# Single-residue edits to a minibinder against bacterial acylphosphatase

The target was a bacterial acylphosphatase.

Target sequence: MSNVCIIAWVYGRVQGVGFHYTTQHEAQRLGLTGYAKNMDDGSVEVVACGDAAQVEKLIKWLKEGGPRSARVDKILTEPHSPRETLTGFSIRY

Starting binder sequence: SDHGMSAEDVYYTFEYLAERGTAEDRRRFRRRARPAVERLARELPPGSPDAALLREVRRRYLQ

Backbone model:
């Protein structure tokens, strides 16, 4: 019953502050597959796939700043079509 | 990649799960974080800010 995939790039103080692990926790709680990956420019790439309403909840959580330890300055989102099978929600480095 | 959890990763993830997670979430993360906590205890200078965070993790979440 996976309905949508979204790719997001999250900018701010988002690497090394628990952001990946808390994003993974929220995605798993919402039943989403995908990943969170550190990018060379300091942003985090988040791919989330699943029920559209649950994906929207994850995106809202990110827009609201994620965990208290992070500072989210900007998010860019796009519809996404994964080129690989995504099982679970992983952390990529 | 040999990027492991930083002291900040461990501390702030536990802080988040204390507020928003279940007891099972905290137990699961404790098991996952244990190797990183043991590594950081060996590597961190005793007076560093990260060593202080690790002490708080041990006091608050690993007892």
């Amino acid at each position: 019953m996976s309905n949508v995939c979204i790719i997001a790039w999250v900018y701010g103080r988002v690497q090394g502050v628990g952001f990946h692990y808390t994003t993974q926790h929220e995605a798993q709680r919402l039943g989403l597959t995908g990943y969170a990956k550190n990018m060379d420019d300091g942003s985090v790439e988040v791919v989330a796939c699943g029920d559209a309403a649950q994906v929207e909840k994850l995106i809202k959580w990110l827009k609201e700043g994620g965990p208290r330890s992070a500072r989210v300055d900007k998010i860019l989102t796009e519809p996404h079509s994964p080129r690989e099978t995504l099982t679970g929600f992983s952390i990529r480095y | 990649s040999d990027h492991g959890m930083s002291a900040e990763d461990v501390y702030y993830t536990f802080e988040y799960l204390a507020e928003r997670g279940t007891a099972e979430d905290r137990r699961r993360f404790r098991r996952r974080a244990r190797p990183a906590v043991e590594r950081l205890a060996r590597e961190l200078p005793p007076g560093s800010p990260d060593a202080a965070l690790l002490r708080e993790v041990r006091r608050r979440y690993l007892q």

All structures and binding effects described here were computed, and none was measured.

## Round 1: Tyr16→His

With Tyr16→His, predicted binding to the target diminished. Tyr16, in the binder's first helix, had rested against target Thr22, Glu26, Trp61 and Pro67 and formed hydrogen bonds to Glu26 and Trp61. Histidine kept much of this arrangement and also touched target His25, but it lost the Pro67 contact and the bond to Trp61.

Elsewhere, binder Arg20 gained a salt bridge to target Glu26, while binder Phe29 lost contact with target Tyr21. The smaller ring probably could not span the site as tyrosine did. The starting design remained the template, the best design so far and the basis for the next edit.

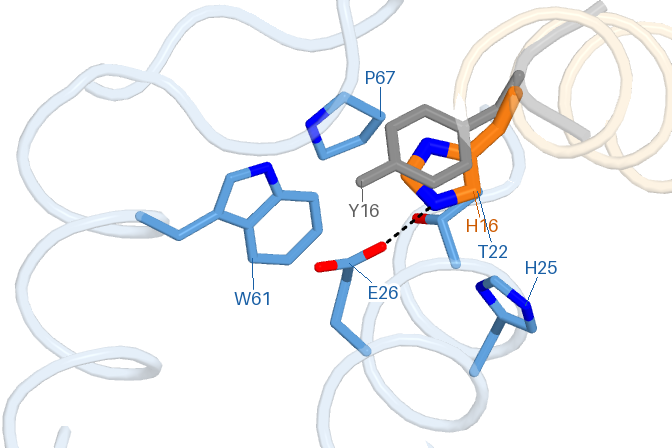
Binder Tyr16→His, with the old side chain in gray, the new one in orange, and target Thr22, His25, Glu26, Trp61 and Pro67 in blue. In every panel, a dashed line is a polar contact in that particular model; the text follows the consensus of the predictions, so the two can differ.

## Round 2: Arg32→Glu

Taken on its own, Arg32→Glu appeared to disfavor binding in the model. From the binder's second helix, arginine had lain against target Tyr21 and hydrogen-bonded to target Gln24. Glutamate made no lasting contact with the target. It is shorter and, when charged, cannot donate a hydrogen bond, which may explain why it replaced neither interaction. Arg32 was retained.

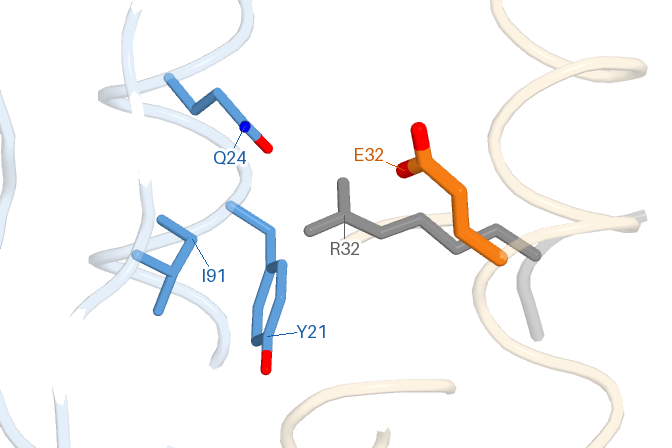
Binder Arg32→Glu, shown with target Tyr21, Gln24 and Ile91.

## Round 3: Ser6→Thr

The prediction was that Ser6→Thr strengthened binding. In the loop leading into the binder's first helix, serine and threonine each formed a hydrogen bond to the backbone of target Gly16, so the contacts did not explain the gain. Threonine keeps the hydroxyl and adds a methyl branch, which might have steadied the loop. The Thr6 design became the template.

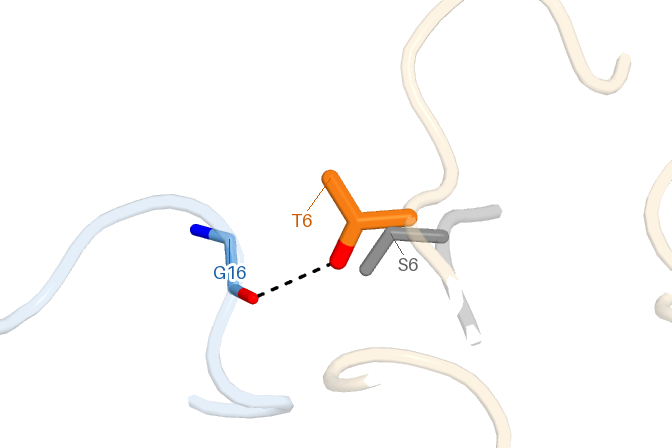
Binder Ser6→Thr beside target Gly16.

## Round 4: Asp9→Tyr

Asp9→Tyr was a large loss for predicted binding. In the template, Asp9 of the binder's first helix sat against target Gly16 and Tyr21 and hydrogen-bonded to the backbone of target Val17 and Gly18. A compact carboxylate is well suited to accepting bonds from a loop's backbone NH groups.

With tyrosine, the binder could not be placed reliably on the target. Either the added bulk or the missing carboxylate could have been responsible. The edit was dropped.

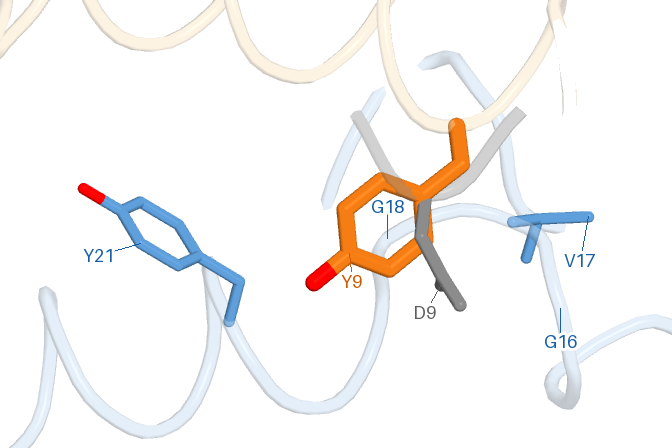
Binder Asp9→Tyr, shown with target Gly16, Val17, Gly18 and Tyr21.

## Round 5: Asp9→Ser

In the Asp9→Ser mutant, computed binding was greatly diminished. No dependable bound structure emerged, so the new contacts could not be assessed. Serine is small and polar, which made excess bulk an insufficient explanation for the sensitivity of this binder position. Its short, neutral side chain probably could not reproduce the hold of aspartate on the backbone of target Val17 and Gly18. The template kept Asp9.

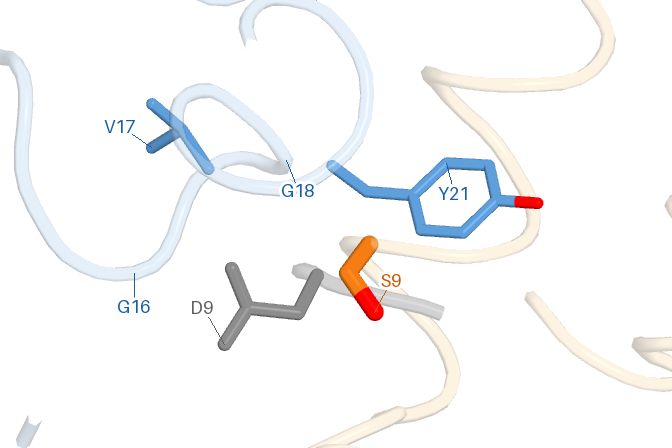
Binder Asp9→Ser, with target Gly16, Val17, Gly18 and Tyr21 alongside.

## Round 6: Met5→Tyr

By itself, Met5→Tyr appeared to disfavor modelled binding strongly. Met5, in the binder's N-terminal loop, had leaned on target Tyr21, whereas the tyrosine variant had no trustworthy position on the target. Flexible methionine can mold itself to an aromatic ring, and a broad, rigid replacement may not have fitted the same space, although no reliable structure was available to confirm this. Met5 stayed.

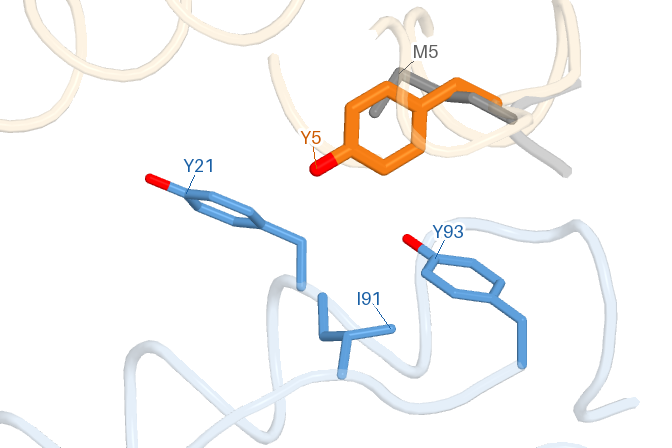
Binder Met5→Tyr, shown with target Tyr21, Ile91 and Tyr93.

## Round 7: Arg20→Glu

Arg20→Glu was predicted to weaken binding. Arg20, late in the binder's first helix, had only grazed target His25, and glutamate found no stable partner. Nearby, binder Asp25 gained a hydrogen bond to that histidine, while binder Tyr16 lost the contact it had made with it in the template.

These shifts did not clearly account for the result. One possibility was electrostatic, since the edit replaced a positive charge with a negative one near target Glu26. The template was unchanged.

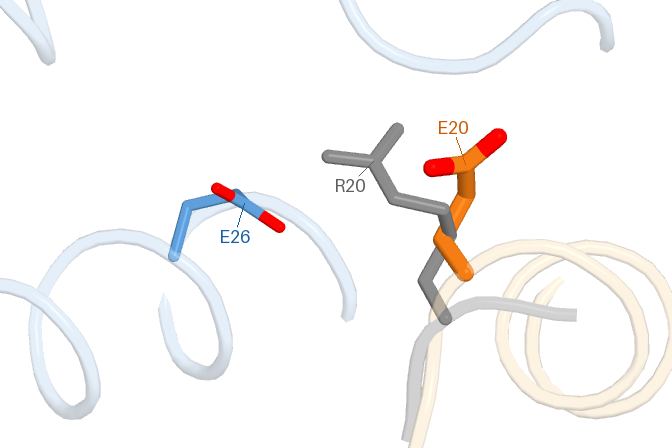
Binder Arg20→Glu, shown with target Glu26.

## Round 8: Thr13→Phe

Thr13→Phe was a major loss for computed binding. Thr13, in the middle of the binder's first helix, had touched target Tyr21. Phenylalanine kept that contact and extended to target Thr22 and His25. In addition, binder Tyr12 met target Val17, and binder Tyr16 and Asp25 gained hydrogen bonds to target His25.

However, the bonds from binder Thr6 to target Gly16 and from binder Asp9 to target Val17 disappeared, as did the salt bridge from binder Glu8 to target Arg13. The ring may have levered the helix away from the target loop, at a cost that the new contacts did not repay. Thr13 was retained.

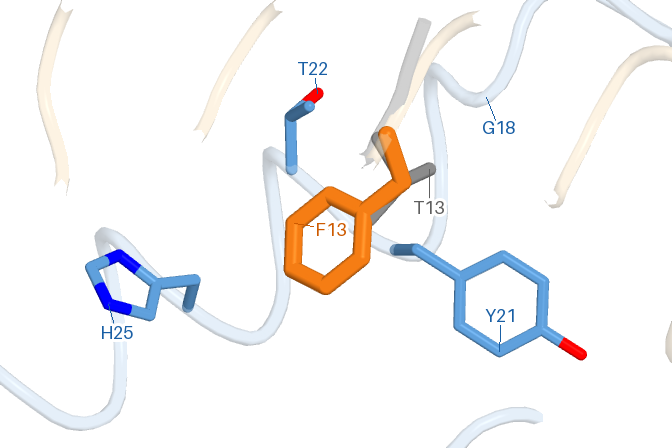
Binder Thr13→Phe, shown with target Gly18, Tyr21, Thr22 and His25.

## Round 9: Asp9→Leu

With Asp9→Leu, predicted binding fell sharply. The model gave no credible arrangement of the complex. Leucine branches at the same carbon as aspartate and roughly resembles it in shape, but its side chain cannot form hydrogen bonds. Filling the space beside target Val17 and Gly18 therefore seemed inadequate without a polar partner for their backbone. The edit was not carried forward.

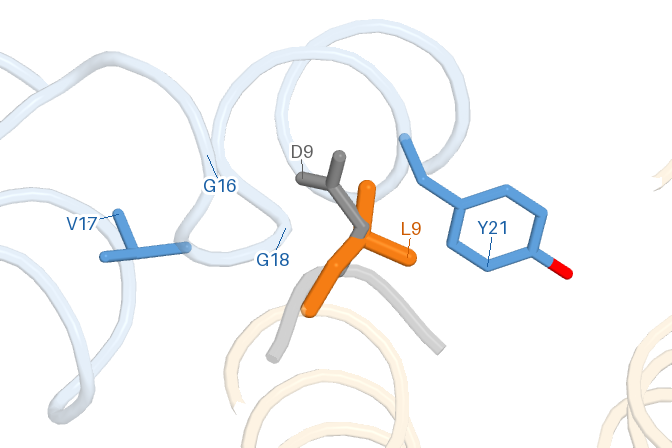
Binder Asp9→Leu, shown with target Gly16, Val17, Gly18 and Tyr21.

## Round 10: Thr13→Val

Taken alone, Thr13→Val appeared strongly unfavorable to predicted binding. Valine still touched target Tyr21 and added target Gly18, and binder Tyr16 and Asp25 again gained hydrogen bonds to target His25. Yet binder Met5 and Asp9 lost contact with target Tyr21, and binder Tyr16 lost its bond to target Trp61.

Valine is nearly the size of threonine, with a methyl in place of the hydroxyl, so bulk alone could not explain both this result and that of phenylalanine. A small polar residue may have been needed to seat the helix, although no hydrogen bond from Thr13 to the target was seen. The template kept Thr13.

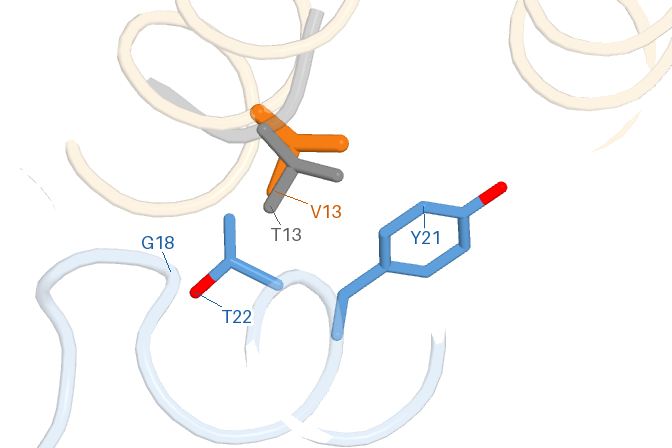
Binder Thr13→Val beside target Gly18, Tyr21 and Thr22.

## Round 11: Asp9→Ile

The model indicated that Asp9→Ile greatly weakened binding. The binder's placement again became uncertain. Like leucine, isoleucine offered no side-chain acceptor to the backbone of target Val17 and Gly18. The similar outcomes of these differently branched residues pointed to the missing carboxylate more than to a particular shape. Asp9 remained in the template.

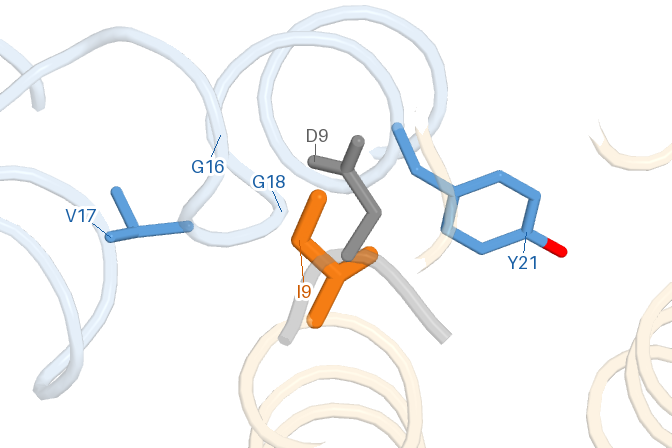
Binder Asp9→Ile, with target Gly16, Val17, Gly18 and Tyr21 alongside.

## Round 12: Tyr12→Phe

Tyr12→Phe was roughly neutral for predicted binding. At this position in the binder's first helix, either ring lay against target Ser69. The tyrosine hydroxyl thus seemed to contribute little, with the ring sufficient to maintain the contact. In the absence of a clear gain, the template kept Tyr12.

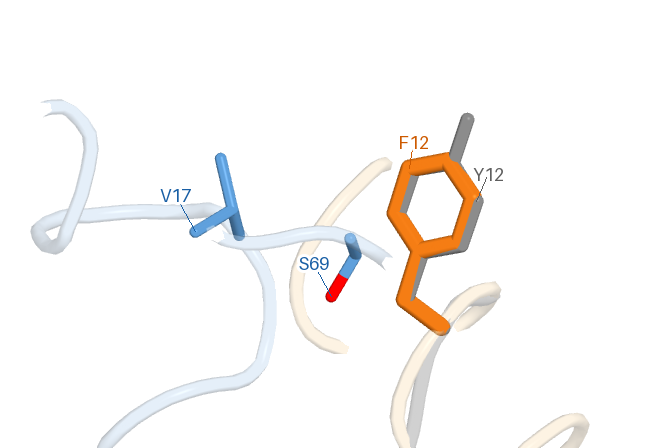
Binder Tyr12→Phe, shown with target Val17 and Ser69.

## Round 13: Val57→Ala

In the Val57→Ala mutant, computed binding was enhanced. The position lay in the binder's third helix, and neither residue made a persistent contact with the target. The only new interaction was remote from the edit, between binder Glu15 and target Arg68.

Alanine is smaller than valine and favors helices more, so it may have helped the binder's helices settle, but the contacts did not establish a cause. Ala57 joined Thr6 in the template.

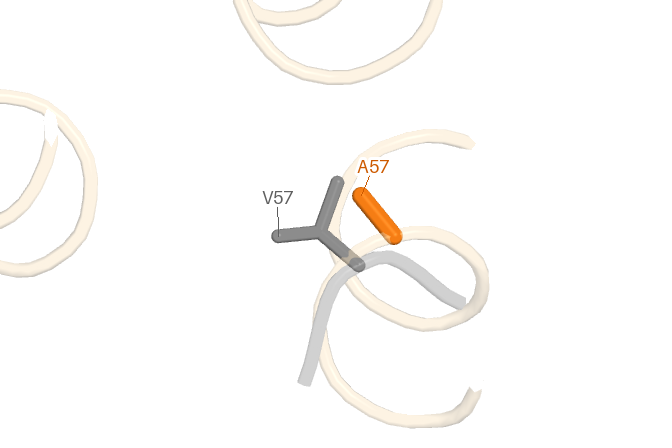
Binder Val57→Ala, with no target residue near enough to be drawn.

## Round 14: Asp9→His

On its own, Asp9→His appeared to disfavor binding severely in the model. No well-defined complex was obtained. Histidine can form hydrogen bonds, but it is larger than aspartate and normally carries no negative charge. Together with the earlier replacements of binder Asp9, this suggested that the target loop from Gly16 to Gly18 preferred a compact anion. The edit was discarded.

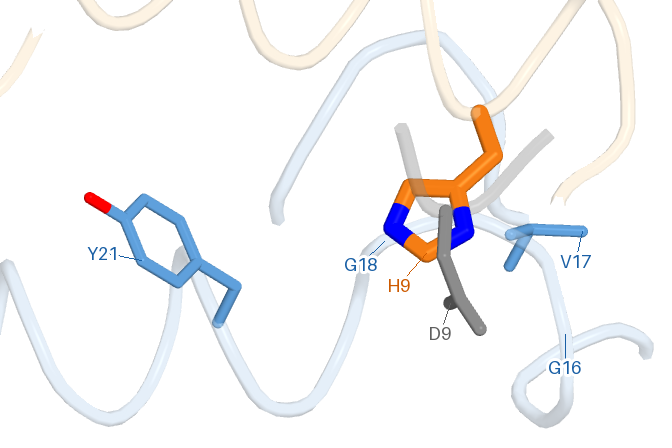
Binder Asp9→His, shown with target Gly16, Val17, Gly18 and Tyr21.

## Round 15: Asp25→Tyr

Asp25→Tyr was predicted to strengthen binding. In the binder's second helix, aspartate had contacted only target His25. Tyrosine lay against both Gln24 and His25 of the target and hydrogen-bonded to Gln24 and to the backbone of Tyr21. Its ring and distal hydroxyl probably supplied the reach to engage this target helix more fully.

Further hydrogen bonds joined the backbones of binder Asp9 and target Gly16, the backbone of binder Thr22 and target His25, and binder Arg28 and target Gln28. Packing was lost between binder Glu15 and target Arg68, and between binder Tyr16 and target His25. Tyr25 was added to the template.

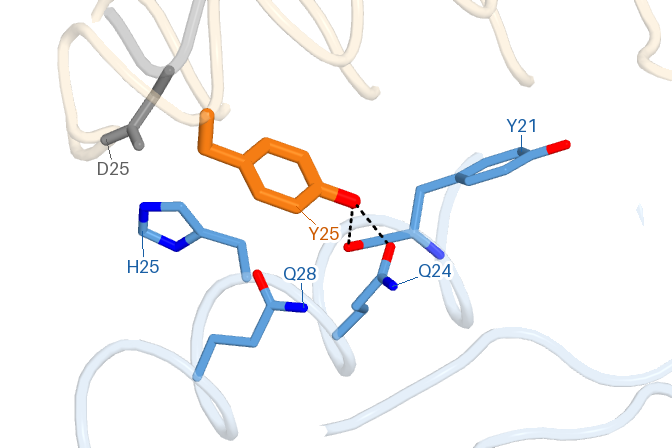
Binder Asp25→Tyr, shown with target Tyr21, Gln24, His25 and Gln28.

## Round 16: Tyr16→Asn

Tyr16→Asn was a large loss for modelled binding. Asparagine at this binder position touched only target Thr22, giving up the packing against target Glu26, Trp61 and Pro67 and the hydrogen bonds to Glu26 and Trp61. Histidine, on an earlier template, had preserved more of these interactions and cost less. Both results were consistent with a site that needed a long aromatic side chain with a polar tip. Tyr16 was retained.

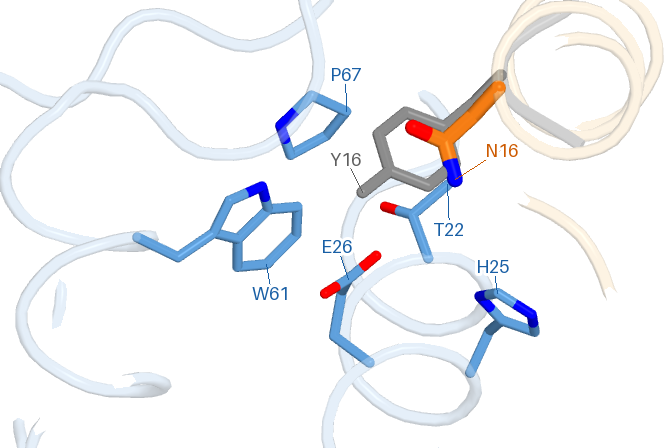
Binder Tyr16→Asn, shown with target Thr22, His25, Glu26, Trp61 and Pro67.

## The final design and the target's preferences

The best design carried Ser6→Thr + Asp25→Tyr + Val57→Ala. Its predicted binding was far better than that of the starting design, and its interface was modelled with confidence.

Final binder sequence: SDHGMTAEDVYYTFEYLAERGTAEYRRRFRRRARPAVERLARELPPGSPDAALLREARRRYLQ

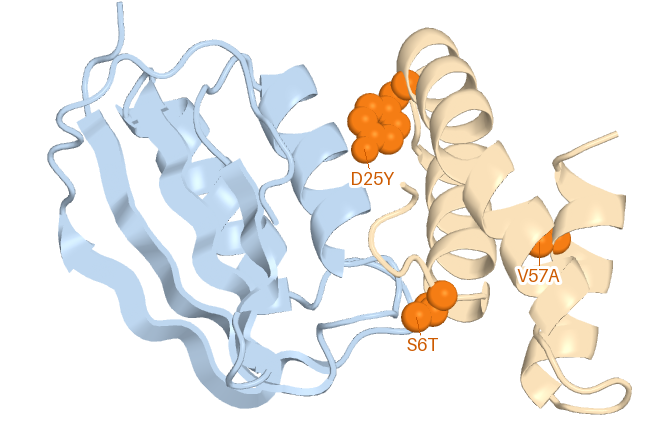
The final complex, with the target in pale blue, the binder in pale orange, and the side chains from Ser6→Thr + Asp25→Tyr + Val57→Ala as orange spheres.

The predictions favored a binder that held both the target loop at Gly16 to Gly18 and the helix following it. At the loop, they favored aspartate at binder position 9 to bond with the backbone, and threonine over serine at position 6. Against target Tyr21, they preferred the binder's flexible Met5 and small, polar Thr13.

Along the target helix, the predictions favored long side chains able to form hydrogen bonds: binder Tyr16 bridging to target Glu26 and Trp61, and binder Tyr25 and Arg32 reaching target Gln24. Binder position 12 accepted tyrosine or phenylalanine, and alanine was preferred to valine at position 57, away from the interface.

The binder changes predicted to be worth avoiding were removal of the carboxylate at 9, tyrosine at 5, hydrophobic replacements at 13, shorter side chains at 16, and glutamate at 20 or 32. Added contacts did not improve predicted binding when they came at the expense of those made by binder Asp9 or of the bond from binder Tyr16 to target Trp61.